The target is a LytTR family DNA-binding domain-containing protein from Lachnospiraceae.

Target sequence: MEDILFIDSVDGKTFLYCSNEVYEYKDTLSSLEQMLLYTSFVRISKNCIMNLNELRSVRSYLNHRMEATMKNGEKLIVSRGYIDHLKKKLGE

Starting minibinder sequence: MNFKEMRKEVARLRDLILKELKEIVKREKDGAKKADFMILFIKVEMLANATIKAIDKGKADAKEVEKNIKTFRKIYEDALKQ

The predicted pose of the binder on its target:
């Protein structure tokens, strides 16, 4: 089955970003965060949930943020307020 | 049903459901429905594995495991109708 790399909210719509395709999901990002508790999915910003199983690396980024590089090369920005949450999930 | 039997049933249902959901996602052409089944796959995998882990650690509640088995049976029945 195609793996989901991250989930993004754009213009009030929620999208699942997979390796080759993007699918609309007809519920909110907050609802998905709740449904995916205790999975590898972690909120990294107001508009993005990232799949830790598809994460290649992270590095420091501008303005006290982090940049996540996904296994497919896609880059995501971890907002400052979400860094501690991400670090806790990574240390699990 | 004892915990050994419940563990076996959860693992059996997990494997059956995940196999069916993989096939449904593969053949489904409507993107929104495909997304729903992909999320369901993740949820079933997580819940089934957590249930088995709780049984293995001696921390499972029998009523909760029976509830999960009933839920998995419903999901499997619905998946077979797809």
């Amino acid at each position: 089955m195609e793996d989901i790399l991250f989930i993004d909210s754009v213009d009030g719509k929620t999208f699942l970003y997979c390796s080759n395709e993007v699918y609309e999901y007809k519920d909110t990002l907050s609802s998905l965060e709740q449904m995916l508790l205790y999975t590898s999915f972690v909120r990294i910003s107001k508009n993005c949930i990232m799949n830790l199983n598809e994460l290649r690396s992270v590095r420091s980024y501008l303005n006290h943020r982090m940049e996540a590089t996904m296994k497919n090369g896609e880059k995501l920005i971890v907002s400052r307020g979400y860094i501690d949450h991400l670090k806790k999930k990574l240390g699990e | 049903m004892n915990f050994k039997e419940m563990r076996k049933e959860v693992a059996r249902l997990r494997d059956l459901i995940l196999k069916e959901l993989k096939e449904i996602v593969k053949r489904e052409k409507d993107g929104a429905k495909k997304a729903d089944f992909m999320i369901l796959f993740i949820k079933v995998e997580m819940l089934a594995n957590a249930t088995i882990k709780a049984i293995d650690k001696g921390k499972a509640d029998a009523k909760e495991v029976e509830k999960n088995i009933k839920t998995f049976r419903k999901i499997y029945e619905d998946a077979l109708k797809q």

All structures and binding effects here, however plausible, are computed predictions rather than measurements.

## Variant 1: E64K

Does E64K make the binder stick better to the target?

Result: No, predicted binding stays roughly where it was. Binder position 64 lies in helix 3, where neither glutamate nor lysine makes lasting contact with the target. That probably explains why even a charge reversal goes unnoticed. The starting design remains the template, the best design so far and the base for the next mutation.

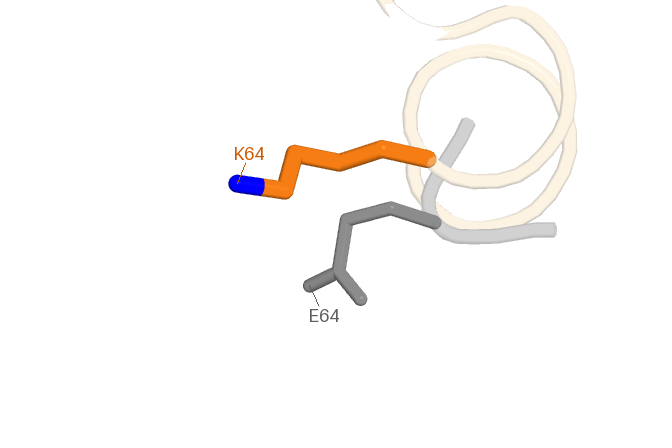
E64K, with the old side chain in gray and the new one in orange; target residues, blue in these close-ups, are too distant to appear here. The close-ups each come from a single predicted structure, whose polar contacts are dashed; the text counts only contacts that most of the models share.

## Variant 2: K34L

What is the expected effect of K34L relative to the template?

Result: Binding is likely to be severely impaired. K34, in binder helix 2, rests against the target's Y23, and with leucine there the complex can no longer be modelled reliably. Lysine can lay its long chain along an aromatic ring while keeping its charged tip in water, which a short, branched leucine may be unable to mimic. K34 stays.

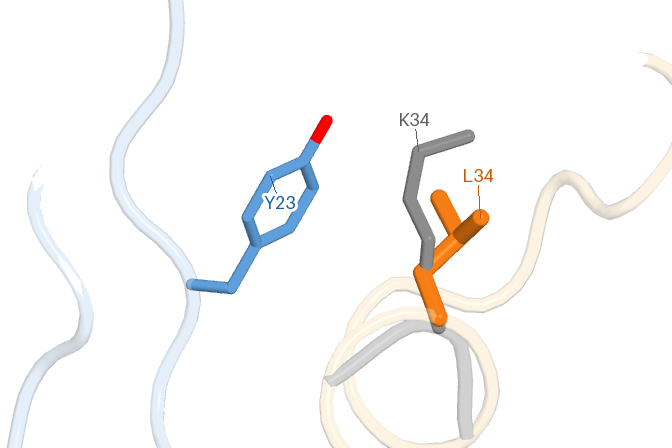
K34L beside the target's Y23.

## Variant 3: K34M

Does predicted binding drop with K34M?

Result: Yes, it drops sharply. The original lysine touches the target's Y23, but the methionine variant has no dependable bound arrangement. Methionine is long, flexible and unbranched like lysine, so shape alone seems insufficient, and the charged amino group may matter. The template is unchanged.

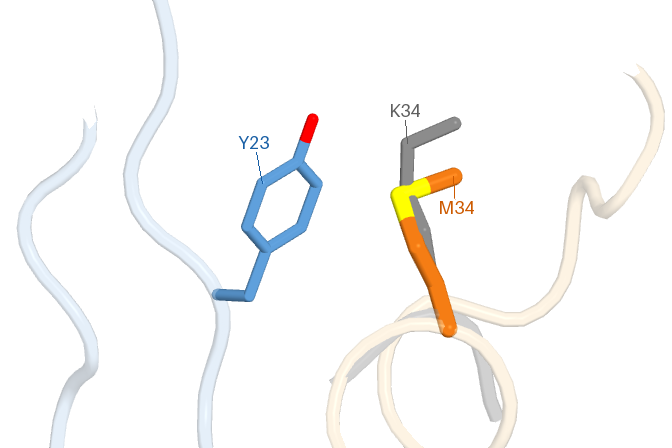
K34M next to the target's Y23.

## Variant 4: I42V

How does the I42V variant bind compared with the template?

Result: It is predicted to bind about as well. In binder helix 2, I42 nestles against the target's L36, T39 and F41, and valine reaches the same residues. This largely hydrophobic patch apparently accepts a branched side chain one carbon smaller. With nothing gained, I42 is retained.

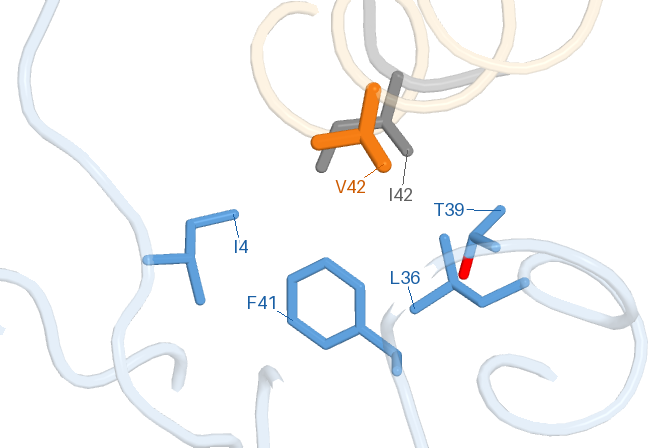
I42V among the target's I4, L36, T39 and F41.

## Variant 5: A32H

Would the A32H variant be preferred over the template for engaging the target?

Result: No, neither is predicted to bind better. A32, in binder helix 2, touches the target's K26. Histidine keeps that contact and also reaches the target's E24. There seems to be room for a polar ring here, but an added contact need not add strength, and the mutation is not adopted.

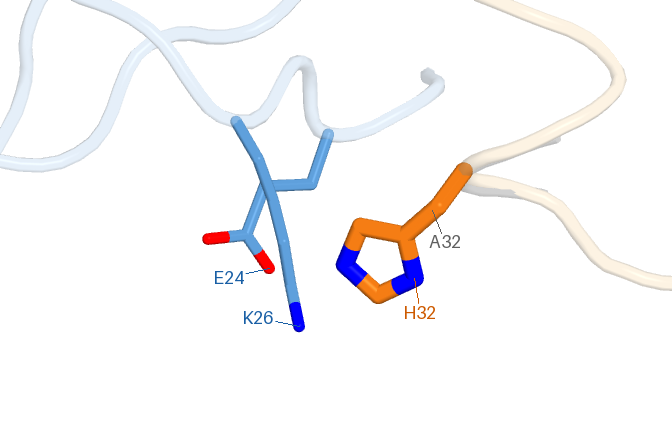
A32H with the target's E24 and K26.

## Variant 6: A35M

Does A35M give the binder a better hold on the target?

Result: No, it makes predicted binding much worse. The methyl group of A35, in binder helix 2, fits against the target's L16 and Y25. With methionine, no convincing complex emerges. Although these neighbors suit a nonpolar residue, there is probably too little space for a long one. The template keeps A35.

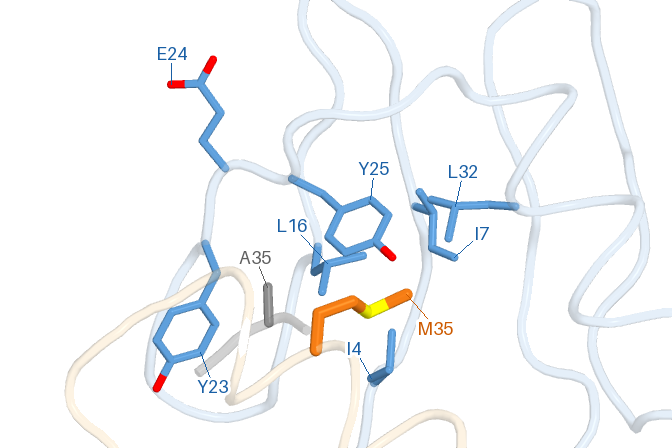
A35M amid the target's I4, I7, L16, Y23, E24, Y25 and L32.

## Variant 7: D36S

What binding outcome is expected from D36S?

Result: Binding is likely improved over the template. Position 36 of binder helix 2 only grazes the target's Y25, whether it holds aspartate or serine, so the contacts do not explain the gain. One possibility is that a small neutral residue is easier than a carboxylate to accommodate beside an acidic target. The D36S variant becomes the template.

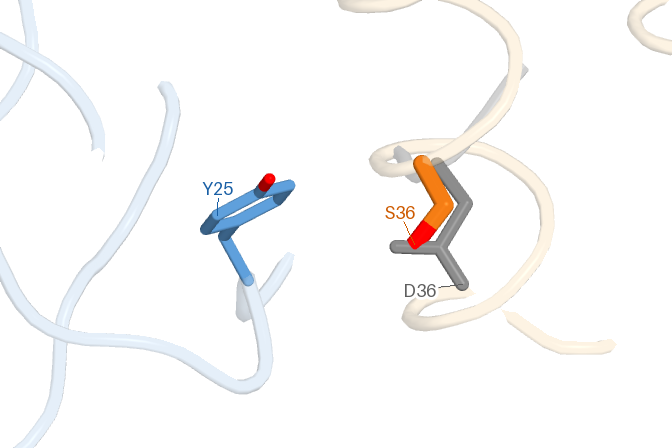
D36S near the target's Y25.

## Variant 8: F41H

Does F41H lower predicted binding?

Result: No, it holds steady. The binder's F41, in helix 2, leans on M1 at the target's N-terminus, and histidine does likewise. A smaller, more polar ring appears to serve equally well, suggesting that this contact does not depend on strong hydrophobicity. The template keeps its phenylalanine.

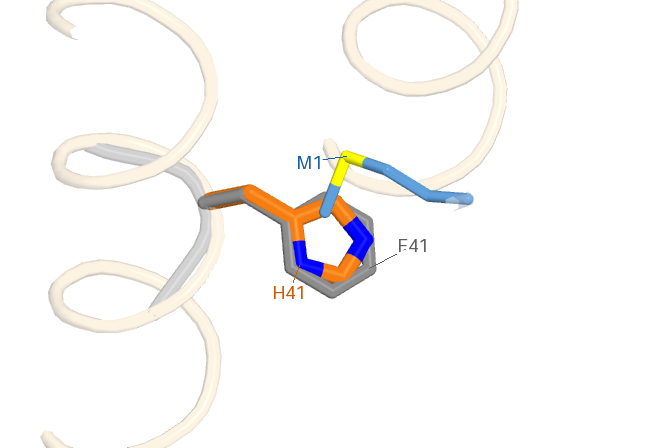
F41H alongside the target's M1.

## Variant 9: A35E

How does binding by the A35E variant compare with the template's?

Result: It is predicted to be far weaker. Binder A35 sits against the target's L16 and Y25, and glutamate leaves the binder without a trustworthy placement. Burying a charge there would be costly, but since neutral methionine also does badly, excess size is the simplest shared explanation. Alanine stays.

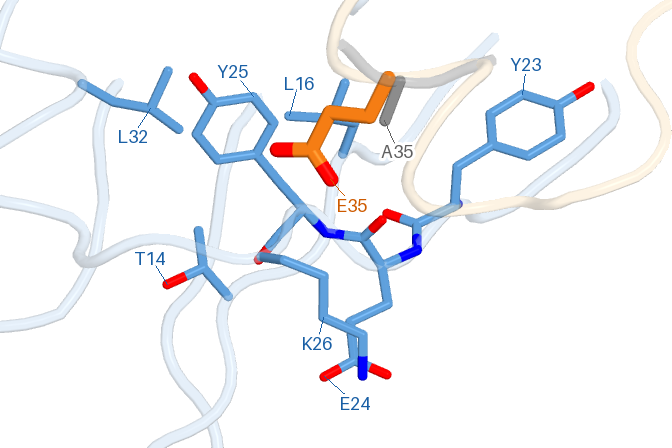
A35E laid onto the earlier design's pose, with the target's T14, L16, Y23, E24, Y25, K26 and L32.

## Variant 10: M38A

Would M38A be preferred over the template?

Result: No, the template is predicted to bind far better. M38 extends from binder helix 2 to the target's I4 and Y23, and once it is cut back to alanine, the binding mode becomes uncertain. Methionine probably fills a hydrophobic space that a methyl group leaves empty. M38 is kept.

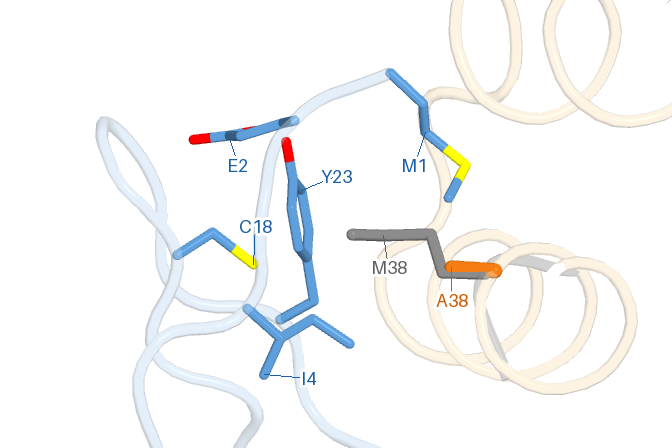
M38A laid onto the earlier design's pose, with the target's M1, E2, I4, C18 and Y23.

## Variant 11: K34Y

Does K34Y help the binder stick to the target?

Result: No, it makes predicted binding worse. Tyrosine preserves lysine's contact with the target's Y23, but other contacts shift. Binder M38 gains target M1 and binder I42 gains target I4, while binder K43 loses target M35 and binder M46 loses target Y38.

The ring may nudge helix 2 along the surface. Like leucine and methionine, tyrosine also removes a positive charge that could suit this acidic target, though the contacts show no salt bridge to confirm that. K34 remains.

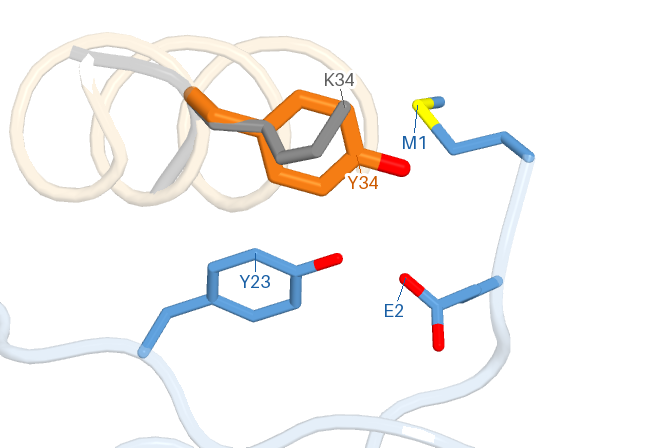
K34Y with the target's M1, E2 and Y23.

## Variant 12: E28Q

What is E28Q expected to do to binding?

Result: Binding is likely comparable to the template's. E28 sits in a binder loop and has no persistent partner on the target, nor does glutamine find one. Removing a negative charge away from the interface appears to matter little, so the template stands.

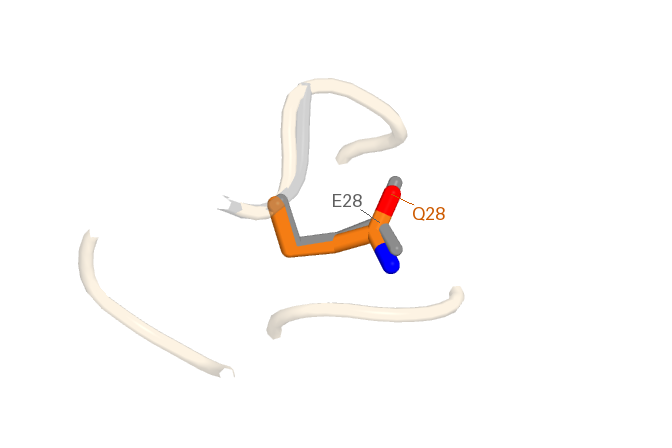
E28Q, with no target residue near enough to draw.

## Variant 13: R14K

Is there a fall in predicted binding with R14K?

Result: No, it stays level. Neither arginine nor lysine at this position in binder helix 1 engages the target consistently. The swap also preserves the positive charge, so the target presumably faces much the same binder. R14 is retained.

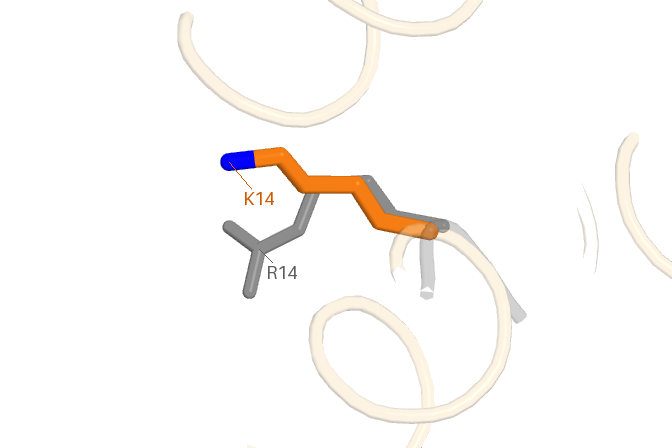
R14K, too far from the target for any of its residues to be shown.

## Variant 14: F41Y

How tightly does the F41Y variant bind relative to the template?

Result: It is predicted to bind much as the template does. Tyrosine takes over the contact between binder F41 and target M1, while binder I39 loses touch with target L36 at no evident cost. As with histidine, a more polar ring seems acceptable but offers no advantage. The mutation is not carried forward.

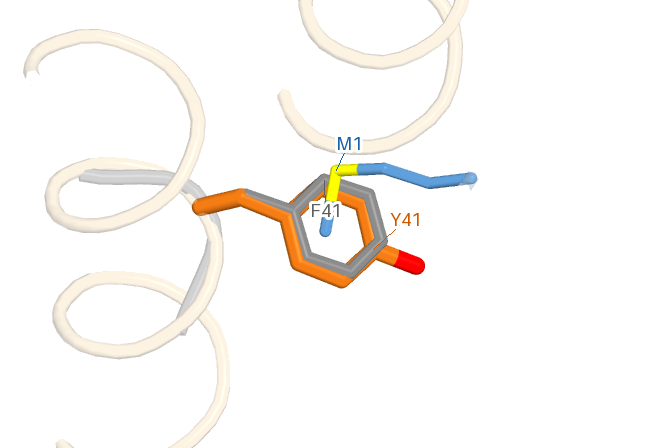
F41Y beside the target's M1.

## Variant 15: K43F

Would K43F be favored over the template for engaging the target?

Result: Yes, it is predicted to bind better. K43, in binder helix 2, lies against M35 in a target helix, and phenylalanine keeps that partner. Nearby, binder I39 gains a contact with target M35 and gives up the one with target L36. An aromatic face plausibly covers methionine's nonpolar, sulfur-containing side chain better than lysine can. K43F joins D36S in the template.

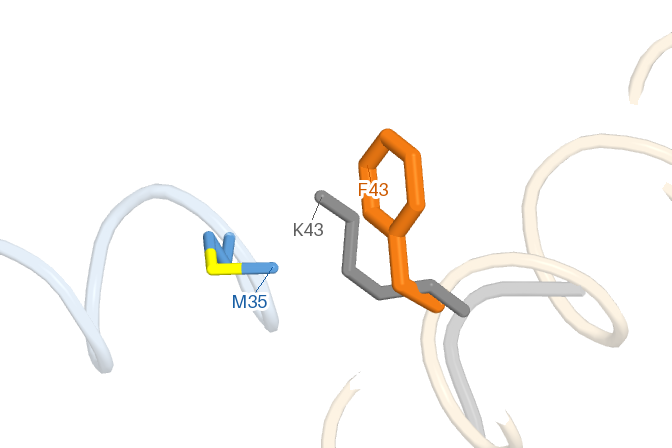
K43F against the target's M35.

## Variant 16: M46G

Does M46G make the binder grip the target better?

Result: Yes, it improves predicted binding. M46, in binder helix 2, presses against the target's loop residues Y38 and T39, which glycine only brushes. Other contacts appear, however: binder I39 regains target L36, binder I42 reaches target I4, and binder L47 meets target Y38.

Glycine usually destabilizes a helix, but here removing bulk may let helix 2 settle more snugly onto the target. M46G is added to the template.

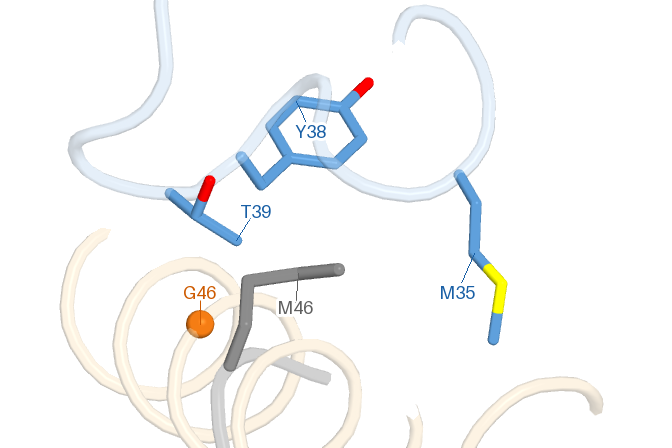
M46G with the target's M35, Y38 and T39.

## Variant 17: I39W

What outcome is expected for I39W against the template?

Result: Binding is likely to be greatly impaired. I39, in the middle of binder helix 2, is surrounded by the target's L16, Y25, L32, M35 and L36. Tryptophan yields no credible model of the complex. Isoleucine seems to fill this hydrophobic pocket already, leaving no room for a rigid double ring. I39 stays.

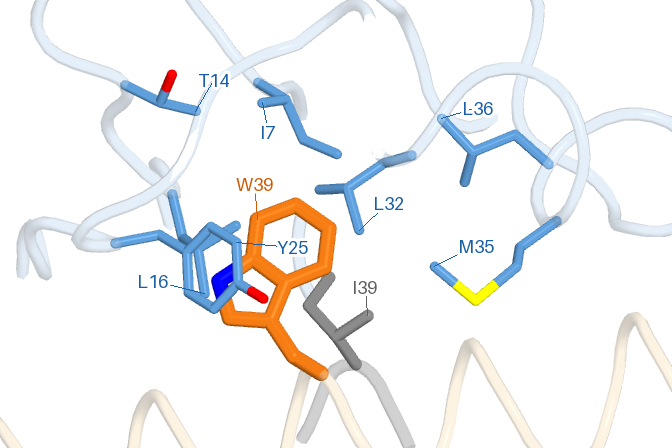
I39W among the target's I7, T14, L16, Y25, L32, M35 and L36.

## Variant 18: F41H

Does F41H reduce predicted binding now that the template carries K43F and M46G?

Result: No, it again holds steady. Histidine at binder position 41 touches the target's M1 just as phenylalanine does. The mutations farther along helix 2 do not appear to have made this site more selective, and the template is unchanged.

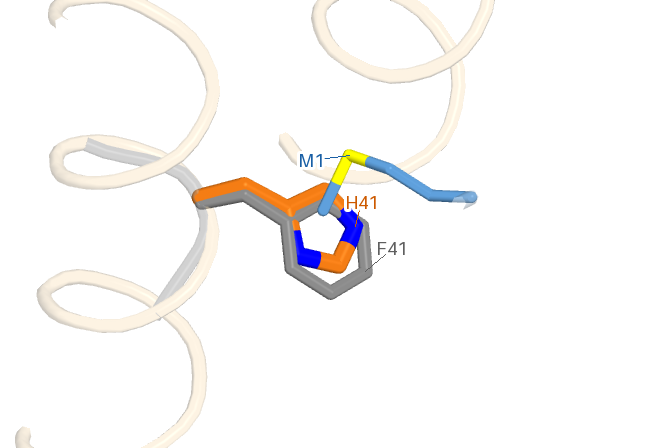
F41H next to the target's M1.

## What the target wants from a binder

The best design overall carries D36S, K43F and M46G. It is predicted to bind far better than the starting design, with a confidently modelled interface.

Final sequence: MNFKEMRKEVARLRDLILKELKEIVKREKDGAKKASFMILFIFVEGLANATIKAIDKGKADAKEVEKNIKTFRKIYEDALKQ

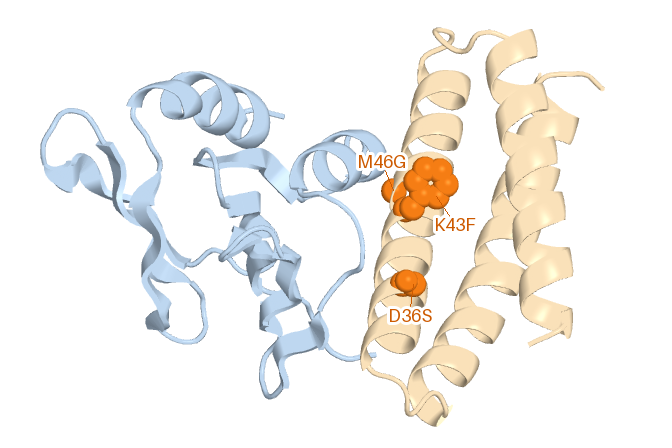
The whole final complex, with the target in pale blue, the binder in pale orange and the side chains that differ from the start as orange spheres.

The predictions favor an interface carried by binder helix 2, with side chains sized to fit a mostly hydrophobic surface. They favor a tiny alanine at 35 against target L16 and Y25, a long nonpolar methionine at 38 against target I4 and Y23, and a medium-sized isoleucine at 39 in the pocket formed by target L16, Y25, L32, M35 and L36. At 42, either isoleucine or valine suits target L36, T39 and F41.

Around that core, they favor lysine at binder position 34 beside target Y23, serine over aspartate at 36, and phenylalanine at 43 against target M35. Glycine is preferred to methionine at 46, leaving binder L47 and A50 to meet target Y38. Binder position 41 accepts any of the rings tried against target M1, and position 32 takes alanine or histidine. The mutations tried away from the interface, at 14, 28 and 64, make little predicted difference.

The changes to avoid, according to the predictions, are enlarging binder A35, crowding the pocket at I39, trimming M38 to alanine and trading K34 for a hydrophobic or aromatic residue.